User: How can a binder cover the greasy side chains of a site while also satisfying the charges and exposed backbone around them? My target is the heme-degrading monooxygenase HmoA from Parvularcula.

Target sequence: MTKHAAFYHWKVKSGREEEFEAAWAKVTEDGKSRCGSLGATLSRCDDGTYAAYALWPDKESREKCWLGDQSQTEEAKALVDCTEEKLSEVLMDVKTDMMG

Starting minibinder: HLTRQQRRELRILEKLQKKYQKKLPKSKQKKFKQMYENNIPRKYYQGQQKEELSEQQLEQMMDQFYKNFLFFLGPPNQ

Structure prediction before any mutation:
Amino acid sequence: MTKHAAFYHWKVKSGREEEFEAAWAKVTEDGKSRCGSLGATLSRCDDGTYAAYALWPDKESREKCWLGDQSQTEEAKALVDCTEEKLSEVLMDVKTDMMG
Amino acid sequence: HLTRQQRRELRILEKLQKKYQKKLPKSKQKKFKQMYENNIPRKYYQGQQKEELSEQQLEQMMDQFYKNFLFFLGPPNQ
Repeated sequence: MTKHAAFYHWKVKSGREEEFEAAWAKVTEDGKSRCGSLGATLSRCDDGTYAAYALWPDKESREKCWLGDQSQTEEAKALVDCTEEKLSEVLMDVKTDMMG
Repeated sequence: HLTRQQRRELRILEKLQKKYQKKLPKSKQKKFKQMYENNIPRKYYQGQQKEELSEQQLEQMMDQFYKNFLFFLGPPNQ
């Protein structure tokens, strides 16, 4: 079974970095418990932008996770509100996983 | 099945969905419509939408649904 991964890169509104990080953690924990997410990392890039790498059991699990009642939660709203720009997204089929 | 109020709410939501869908590149329009259909009208047909919602509330709900789609599933710089 081929795992699926997504890479995201965002610019976060100046002064809202901690709020973004907190919202992202809550949304990610929900994705793990409700959608079977295999986890994710959030990193602050050297230029101050943010990047995440998220792992899923399959492509469908990721696509179905984000569009129901979850979109109306306070953390989903905060995540969107803190984000200035979505800089890139890369979707990947995992070929070799050496993390665990 | 659906009450008159629920049918009115769905008509408003469908109009909004089409408006937002057209803002997306063609490669994302089908996916957005599919995800809308699987999540929003489904609640009405399954009897899970119990509260009556104003047009303003429906607009806010769809705006957030669209922004959430952009964040996780949509193209960059939308």

Advisor: It has to combine nonpolar packing with well-placed polar partners. Here the binder's second and third helices and the following loop meet a site built largely from target helices and strands, where Trp10, Trp66 and Leu79 lie alongside Glu63 and Lys86. All structures and binding effects discussed here are computed, and none has been tested experimentally. Each mutant is compared with the baseline, the best design up to that point.

User: What does changing binder Gln48 to Glu do?

Advisor: Gln48 sits in a loop with no lasting target contact. The substitution is predicted to be neutral and is not kept. Glutamate finds no partner either, which probably explains why the added charge matters little.

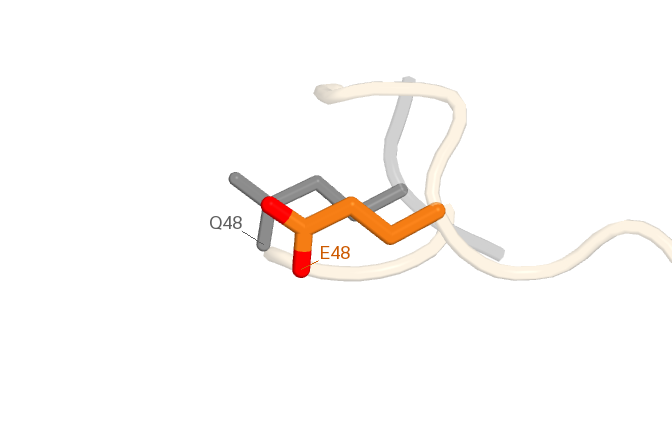
Gln48 to Glu, with the old side chain gray and the new one orange; target residues, blue in close-ups, are too distant to appear. Only one of the repeated predictions is pictured each time, with dashes for its possible hydrogen bonds; a bond that most other predictions lack is treated as absent in the text.

User: And Gly74 to Tyr?

Advisor: Gly74, just past the third helix, hydrogen bonds through its backbone to target Lys86. Predicted binding is much weaker, and the mutant has no reliable pose. This loop may need glycine's small size or its unusual backbone angles.

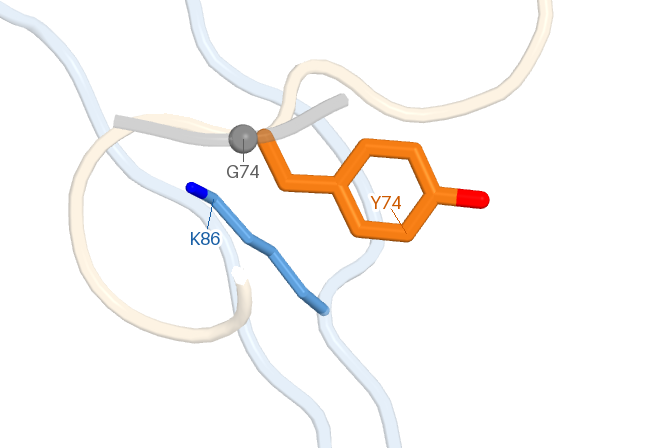
Gly74 to Tyr, beside target Lys86.

User: What about Phe72 to Leu?

Advisor: Phe72, in the third helix, rests against target Val27, Trp66 and Leu79, with backbone hydrogen bonds to Tyr8 and Arg62. Predicted affinity is about the same, so Phe stays. Leucine contacts target Tyr8, Arg62, Glu63 and Trp66, and its backbone bonds to Lys86. Apparently a sizeable aliphatic group can stand in for the ring.

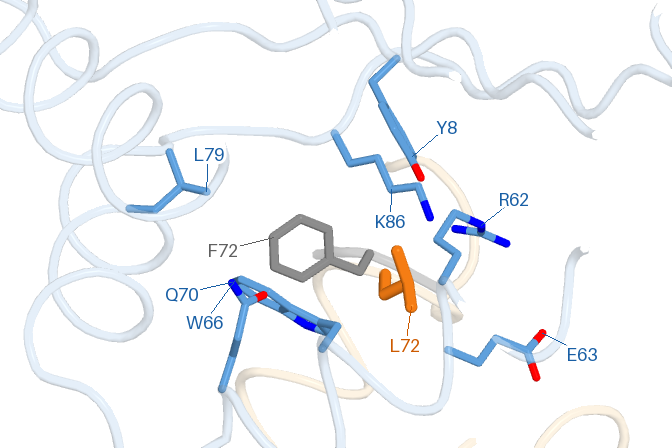
Phe72 to Leu, with target residues including Tyr8, Arg62, Glu63 and Trp66.

User: How does Lys67 to Leu fare?

Advisor: Binder Lys67 leans on target Val80 from the third helix. The mutant ranks level with the baseline and is set aside. Leucine reaches target Ala76 and Lys77 as well as Val80, but salt bridges to target Glu63 and Asp69 disappear elsewhere, so gains and losses may cancel.

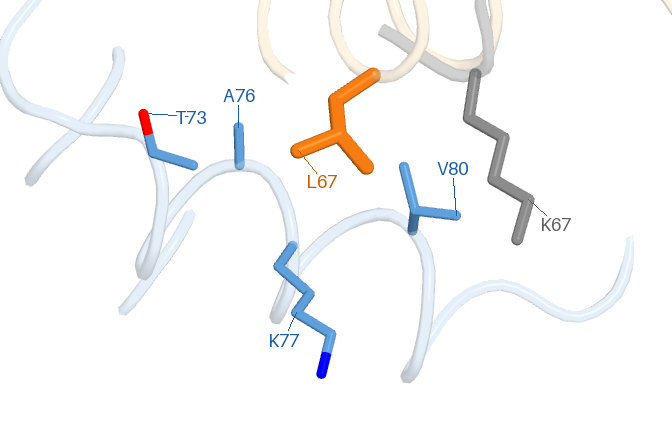
Lys67 to Leu, near target Thr73, Ala76, Lys77 and Val80.

User: Suppose the substitution is Phe72 to Pro.

Advisor: That removes the ring lying against target Val27, Trp66 and Leu79. It is predicted to be strongly deleterious, and no dependable complex emerges. Proline offers less nonpolar surface and lacks a backbone NH, so both packing and helix geometry could suffer.

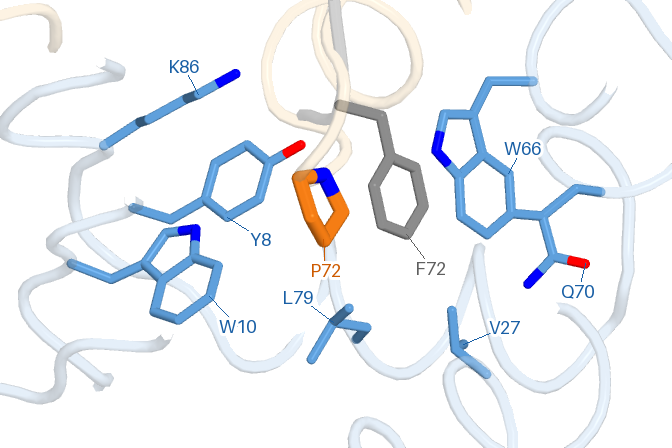
Phe72 to Pro, with target residues including Val27, Trp66 and Leu79.

User: And Phe72 to Ser?

Advisor: The same ring contacts are at stake. This mutant ranks far lower, and its placement on the target is uncertain. Since leucine is tolerated, serine is probably too small and polar for these surroundings.

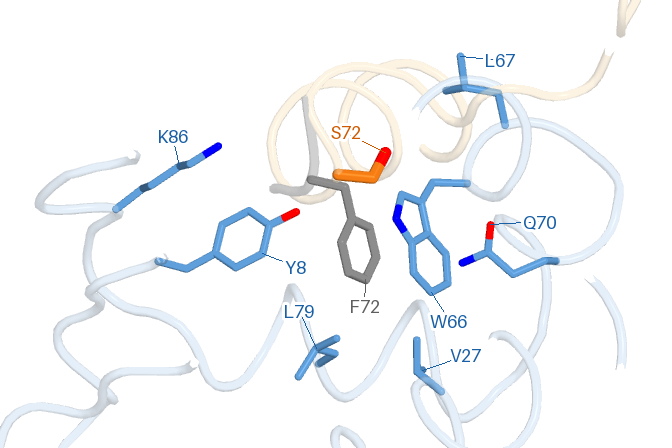
Phe72 to Ser, laid onto the baseline's pose near target Val27, Trp66 and Leu79.

User: What happens with Gln64 to Asp?

Advisor: From the third helix, Gln64 hydrogen bonds to the backbone of target Ser71 and touches Gln72 and Lys77. Predicted binding is essentially unchanged, and the baseline stands. The shorter aspartate only grazes Lys77, suggesting that the glutamine's contacts are dispensable or offset by others, such as a new bond from binder Asn68 to target Ser71.

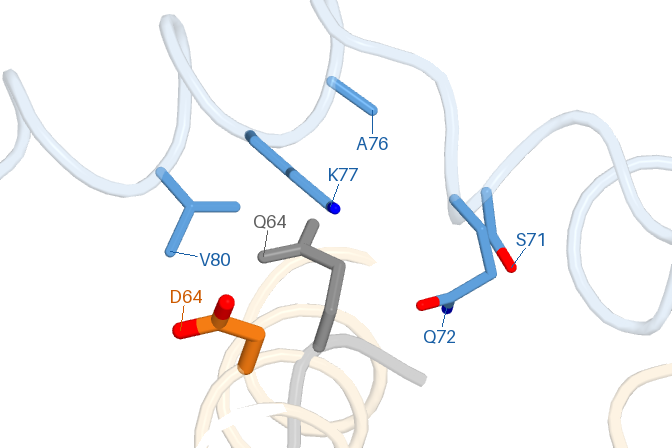
Gln64 to Asp, with target residues including Ser71, Gln72 and Lys77.

User: What about Tyr66 to Val?

Advisor: Binder Tyr66 is in the third helix but makes no persistent contact with the target. Predicted affinity is much higher, and this mutant becomes the baseline. Valine makes no such contact either. Elsewhere, binder Asn38 and Asn39 gain hydrogen bonds to the backbone of target Leu67 and Asp69, respectively, while some contacts vanish, including binder Lys43's salt bridge to Asp69. The binder's helices may settle together differently, though the contacts do not establish a cause.

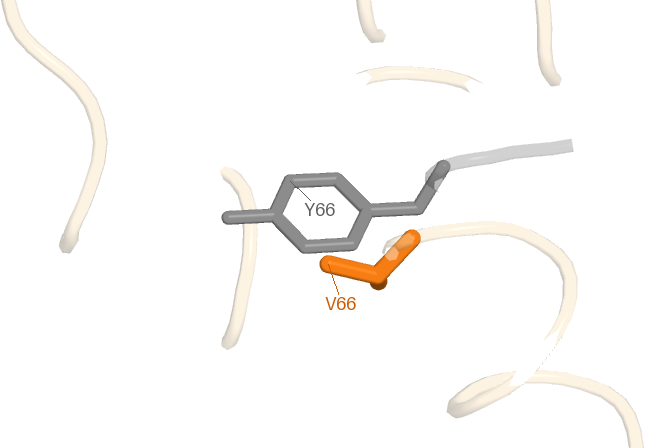
Tyr66 to Val, with no target residue close enough to draw.

User: How about Phe65 to Leu?

Advisor: In this baseline, Phe65 of the third helix lies against target Gln72. The predicted effect is neutral, so Phe is retained. Leucine only brushes Gln72, but binder Asn68 gains a hydrogen bond to that residue, which may compensate.

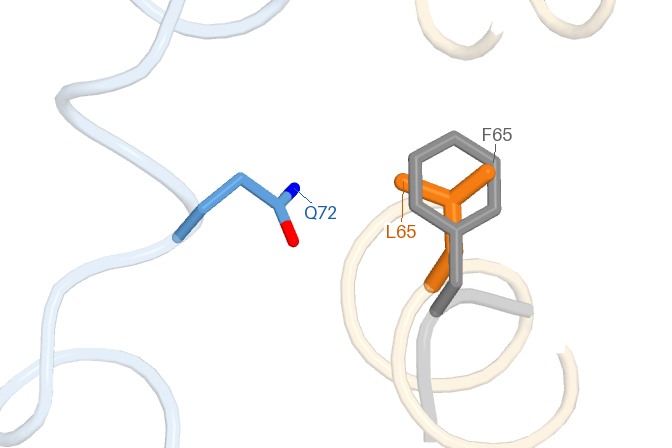
Phe65 to Leu, beside target Gln72.

User: And Asn39 to Phe?

Advisor: Asn39, in the second helix, bonds to the backbone of target Leu67 and Asp69 and touches Gln72. Predicted binding is far weaker, with no trustworthy pose. A phenyl ring cannot replace the amide's hydrogen bonds and may crowd this stretch of backbone.

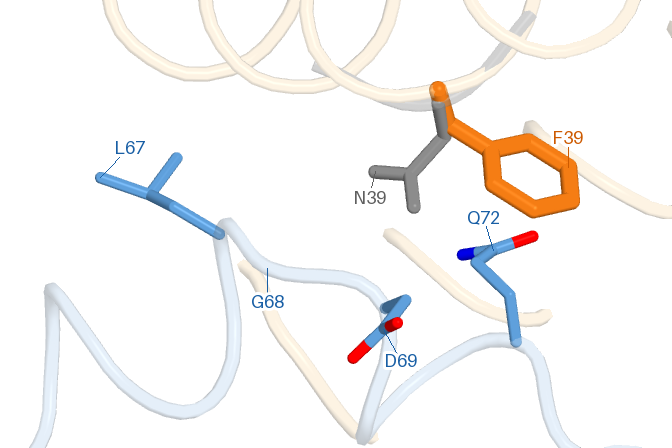
Asn39 to Phe, laid onto the baseline's pose beside target Leu67, Gly68, Asp69 and Gln72.

User: What does Gln21 to Lys do?

Advisor: Gln21 belongs to the first helix and has no stable partner on the target. The substitution is predicted to be beneficial and joins Val66 in the baseline. Lysine also has no stable partner, so the contacts leave this gain unexplained.

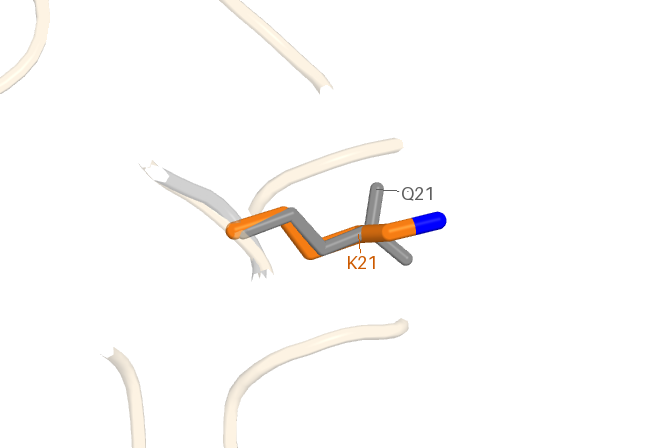
Gln21 to Lys, with no target residue within drawing range.

User: What about Phe71 to Val?

Advisor: Phe71, in the third helix, nestles among target Trp10, Leu79, Val80 and Thr83, and its backbone bonds to Lys86. The mutant ranks much lower. Valine keeps Val80 and Thr83 and makes a backbone bond to Trp10, but loses the packing with Trp10 and Leu79 and the Lys86 bond. It seems too short to fill the space.

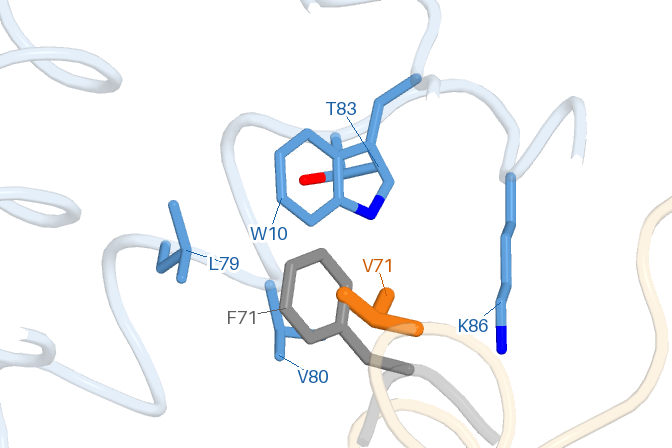
Phe71 to Val, among target Trp10, Leu79, Val80, Thr83 and Lys86.

User: How does Leu73 to Trp compare?

Advisor: Leu73 ends the third helix against target Trp66 and Leu67. Predicted affinity is lower. Tryptophan keeps both contacts, reaches target Glu63 and bonds to the backbone of Trp66. However, binder Phe72 loses target Val27 and Arg62, and binder Leu70 loses its bond to target Lys86. The larger ring probably gains its contacts by displacing its neighbors.

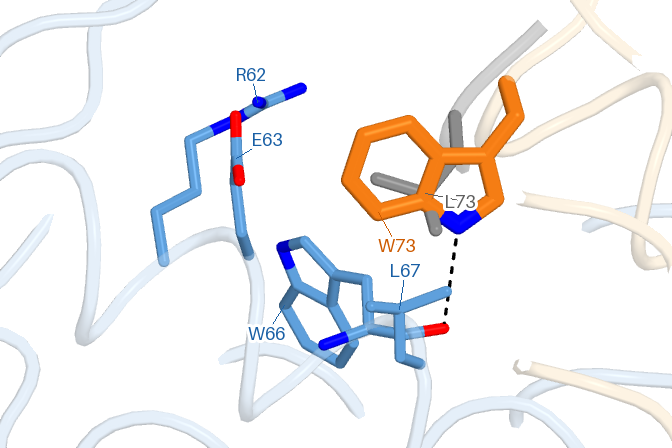
Leu73 to Trp, beside target Arg62, Glu63, Trp66 and Leu67.

User: And Asn68 to Gln?

Advisor: Asn68 hydrogen bonds from the third helix to the backbone of target Ser71. The change is predicted to be strongly deleterious. Glutamine preserves that bond and adds contacts with target Lys77 and Val80, so the contacts do not account for the result. Strain from fitting a longer side chain is one possibility.

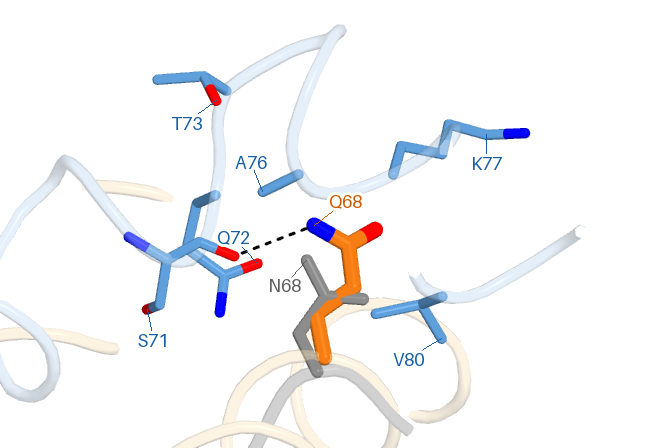
Asn68 to Gln, with target residues including Ser71, Lys77 and Val80.

User: What happens with Phe72 to Ala?

Advisor: Phe72 now touches target Val27, Trp66, Ser71 and Ala76, with a backbone bond to Arg62. The mutant has much weaker predicted binding. Alanine retains only Trp66, and the second helix's contacts rearrange. Together with leucine, proline and serine, this suggests that the position needs nonpolar bulk compatible with a helix.

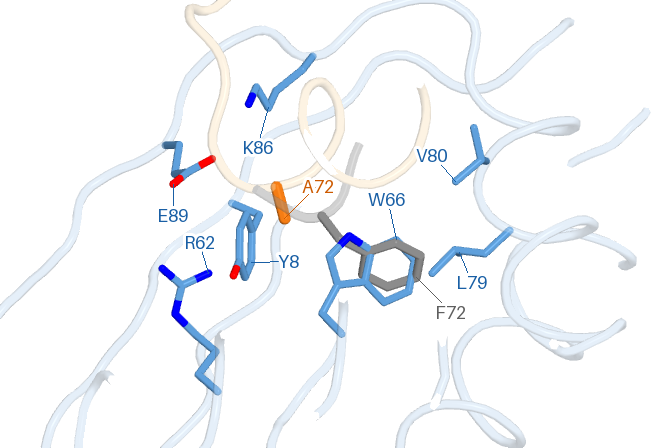
Phe72 to Ala, with target residues including Tyr8, Arg62 and Trp66.

User: What about Phe71 to Glu?

Advisor: This replaces the ring held among target Trp10, Leu79, Val80 and Thr83. Predicted affinity is far lower, and the binder cannot be placed with confidence. Burying a carboxylate there is probably costly, and, as with valine, the broad ring surface is gone.

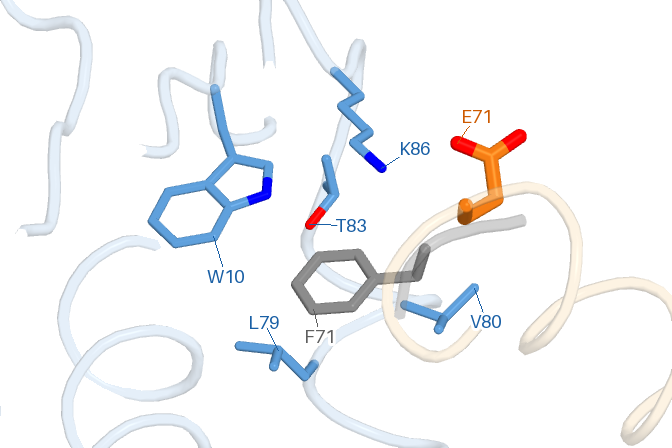
Phe71 to Glu, among target Trp10, Leu79, Val80, Thr83 and Lys86.

User: And Gln34 to Pro?

Advisor: Gln34, in the second helix, makes only glancing contact with target Leu67. The mutant ranks far lower. Proline has no steady partner, and binder Asn38 loses its bond to the Leu67 backbone, although the third helix gains contacts. Proline plausibly distorts the helix that presents Asn38.

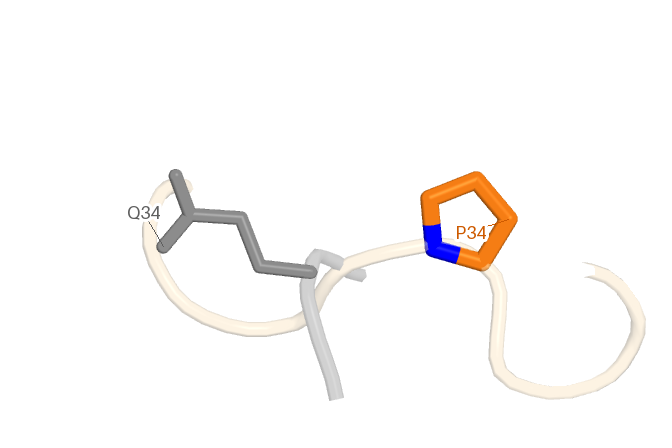
Gln34 to Pro, with the old binder laid onto the new pose and no target residue near enough to draw.

User: What does Phe65 to Leu do with Lys21 present?

Advisor: Phe65 still rests on target Gln72. This time predicted binding is weaker, so Phe stays. Leucine again just skims Gln72, but the extra bond from binder Asn68 does not appear. That may explain the difference, and it cautions against assuming that a neutral substitution stays neutral in another background.

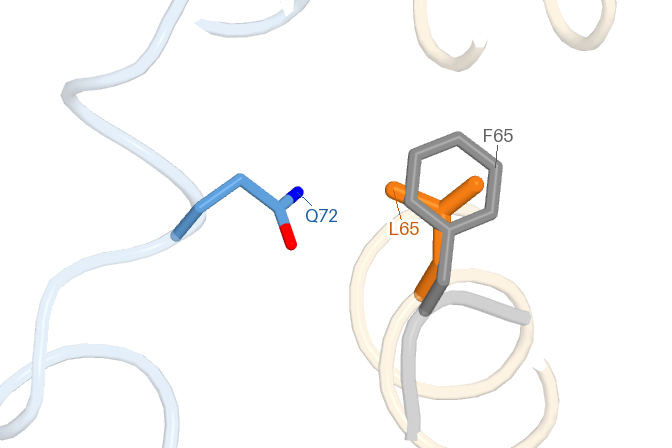
Phe65 to Leu, next to target Gln72.

User: Which design comes out best, and what does this target want from a binder?

Advisor: The best design carries Tyr66 to Val and Gln21 to Lys. It ranks far higher than the start and has a confidently predicted interface, although neither new residue steadily touches the target.

Final sequence: HLTRQQRRELRILEKLQKKYKKKLPKSKQKKFKQMYENNIPRKYYQGQQKEELSEQQLEQMMDQFVKNFLFFLGPPNQ

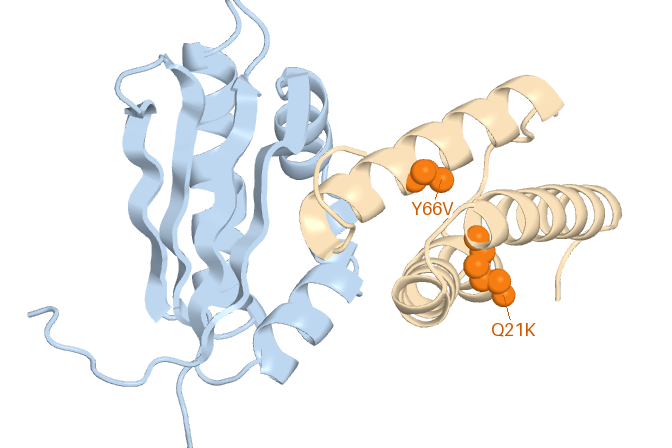
The final complex, with the target pale blue, the binder pale orange and the changed side chains, Lys21 and Val66, as orange spheres.

The predictions favor a nonpolar core at the end of the binder's third helix: Phe71 against target Trp10 and Leu79, Phe72 against Val27 and Trp66, and Leu73 against Trp66 and Leu67. Leucine also serves at position 72 in the starting design, while position 65 is safer as Phe.

Around that core, they favor compact amides that bond to target backbone, as binder Asn38, Asn39 and Asn68 do. They also favor glycine at 74, where the backbones of binder Leu70, Phe71, Gly74 and Asn77 gather on target Lys86. Binder positions 48, 64 and 67 tolerate the substitutions tried, and positions without direct contact are worth exploring.

The predictions argue against small or polar side chains at binder positions 71 and 72, extra bulk at 39, 68, 73 and 74, and proline in the contacting helices. Additional contacts alone do not ensure higher predicted affinity.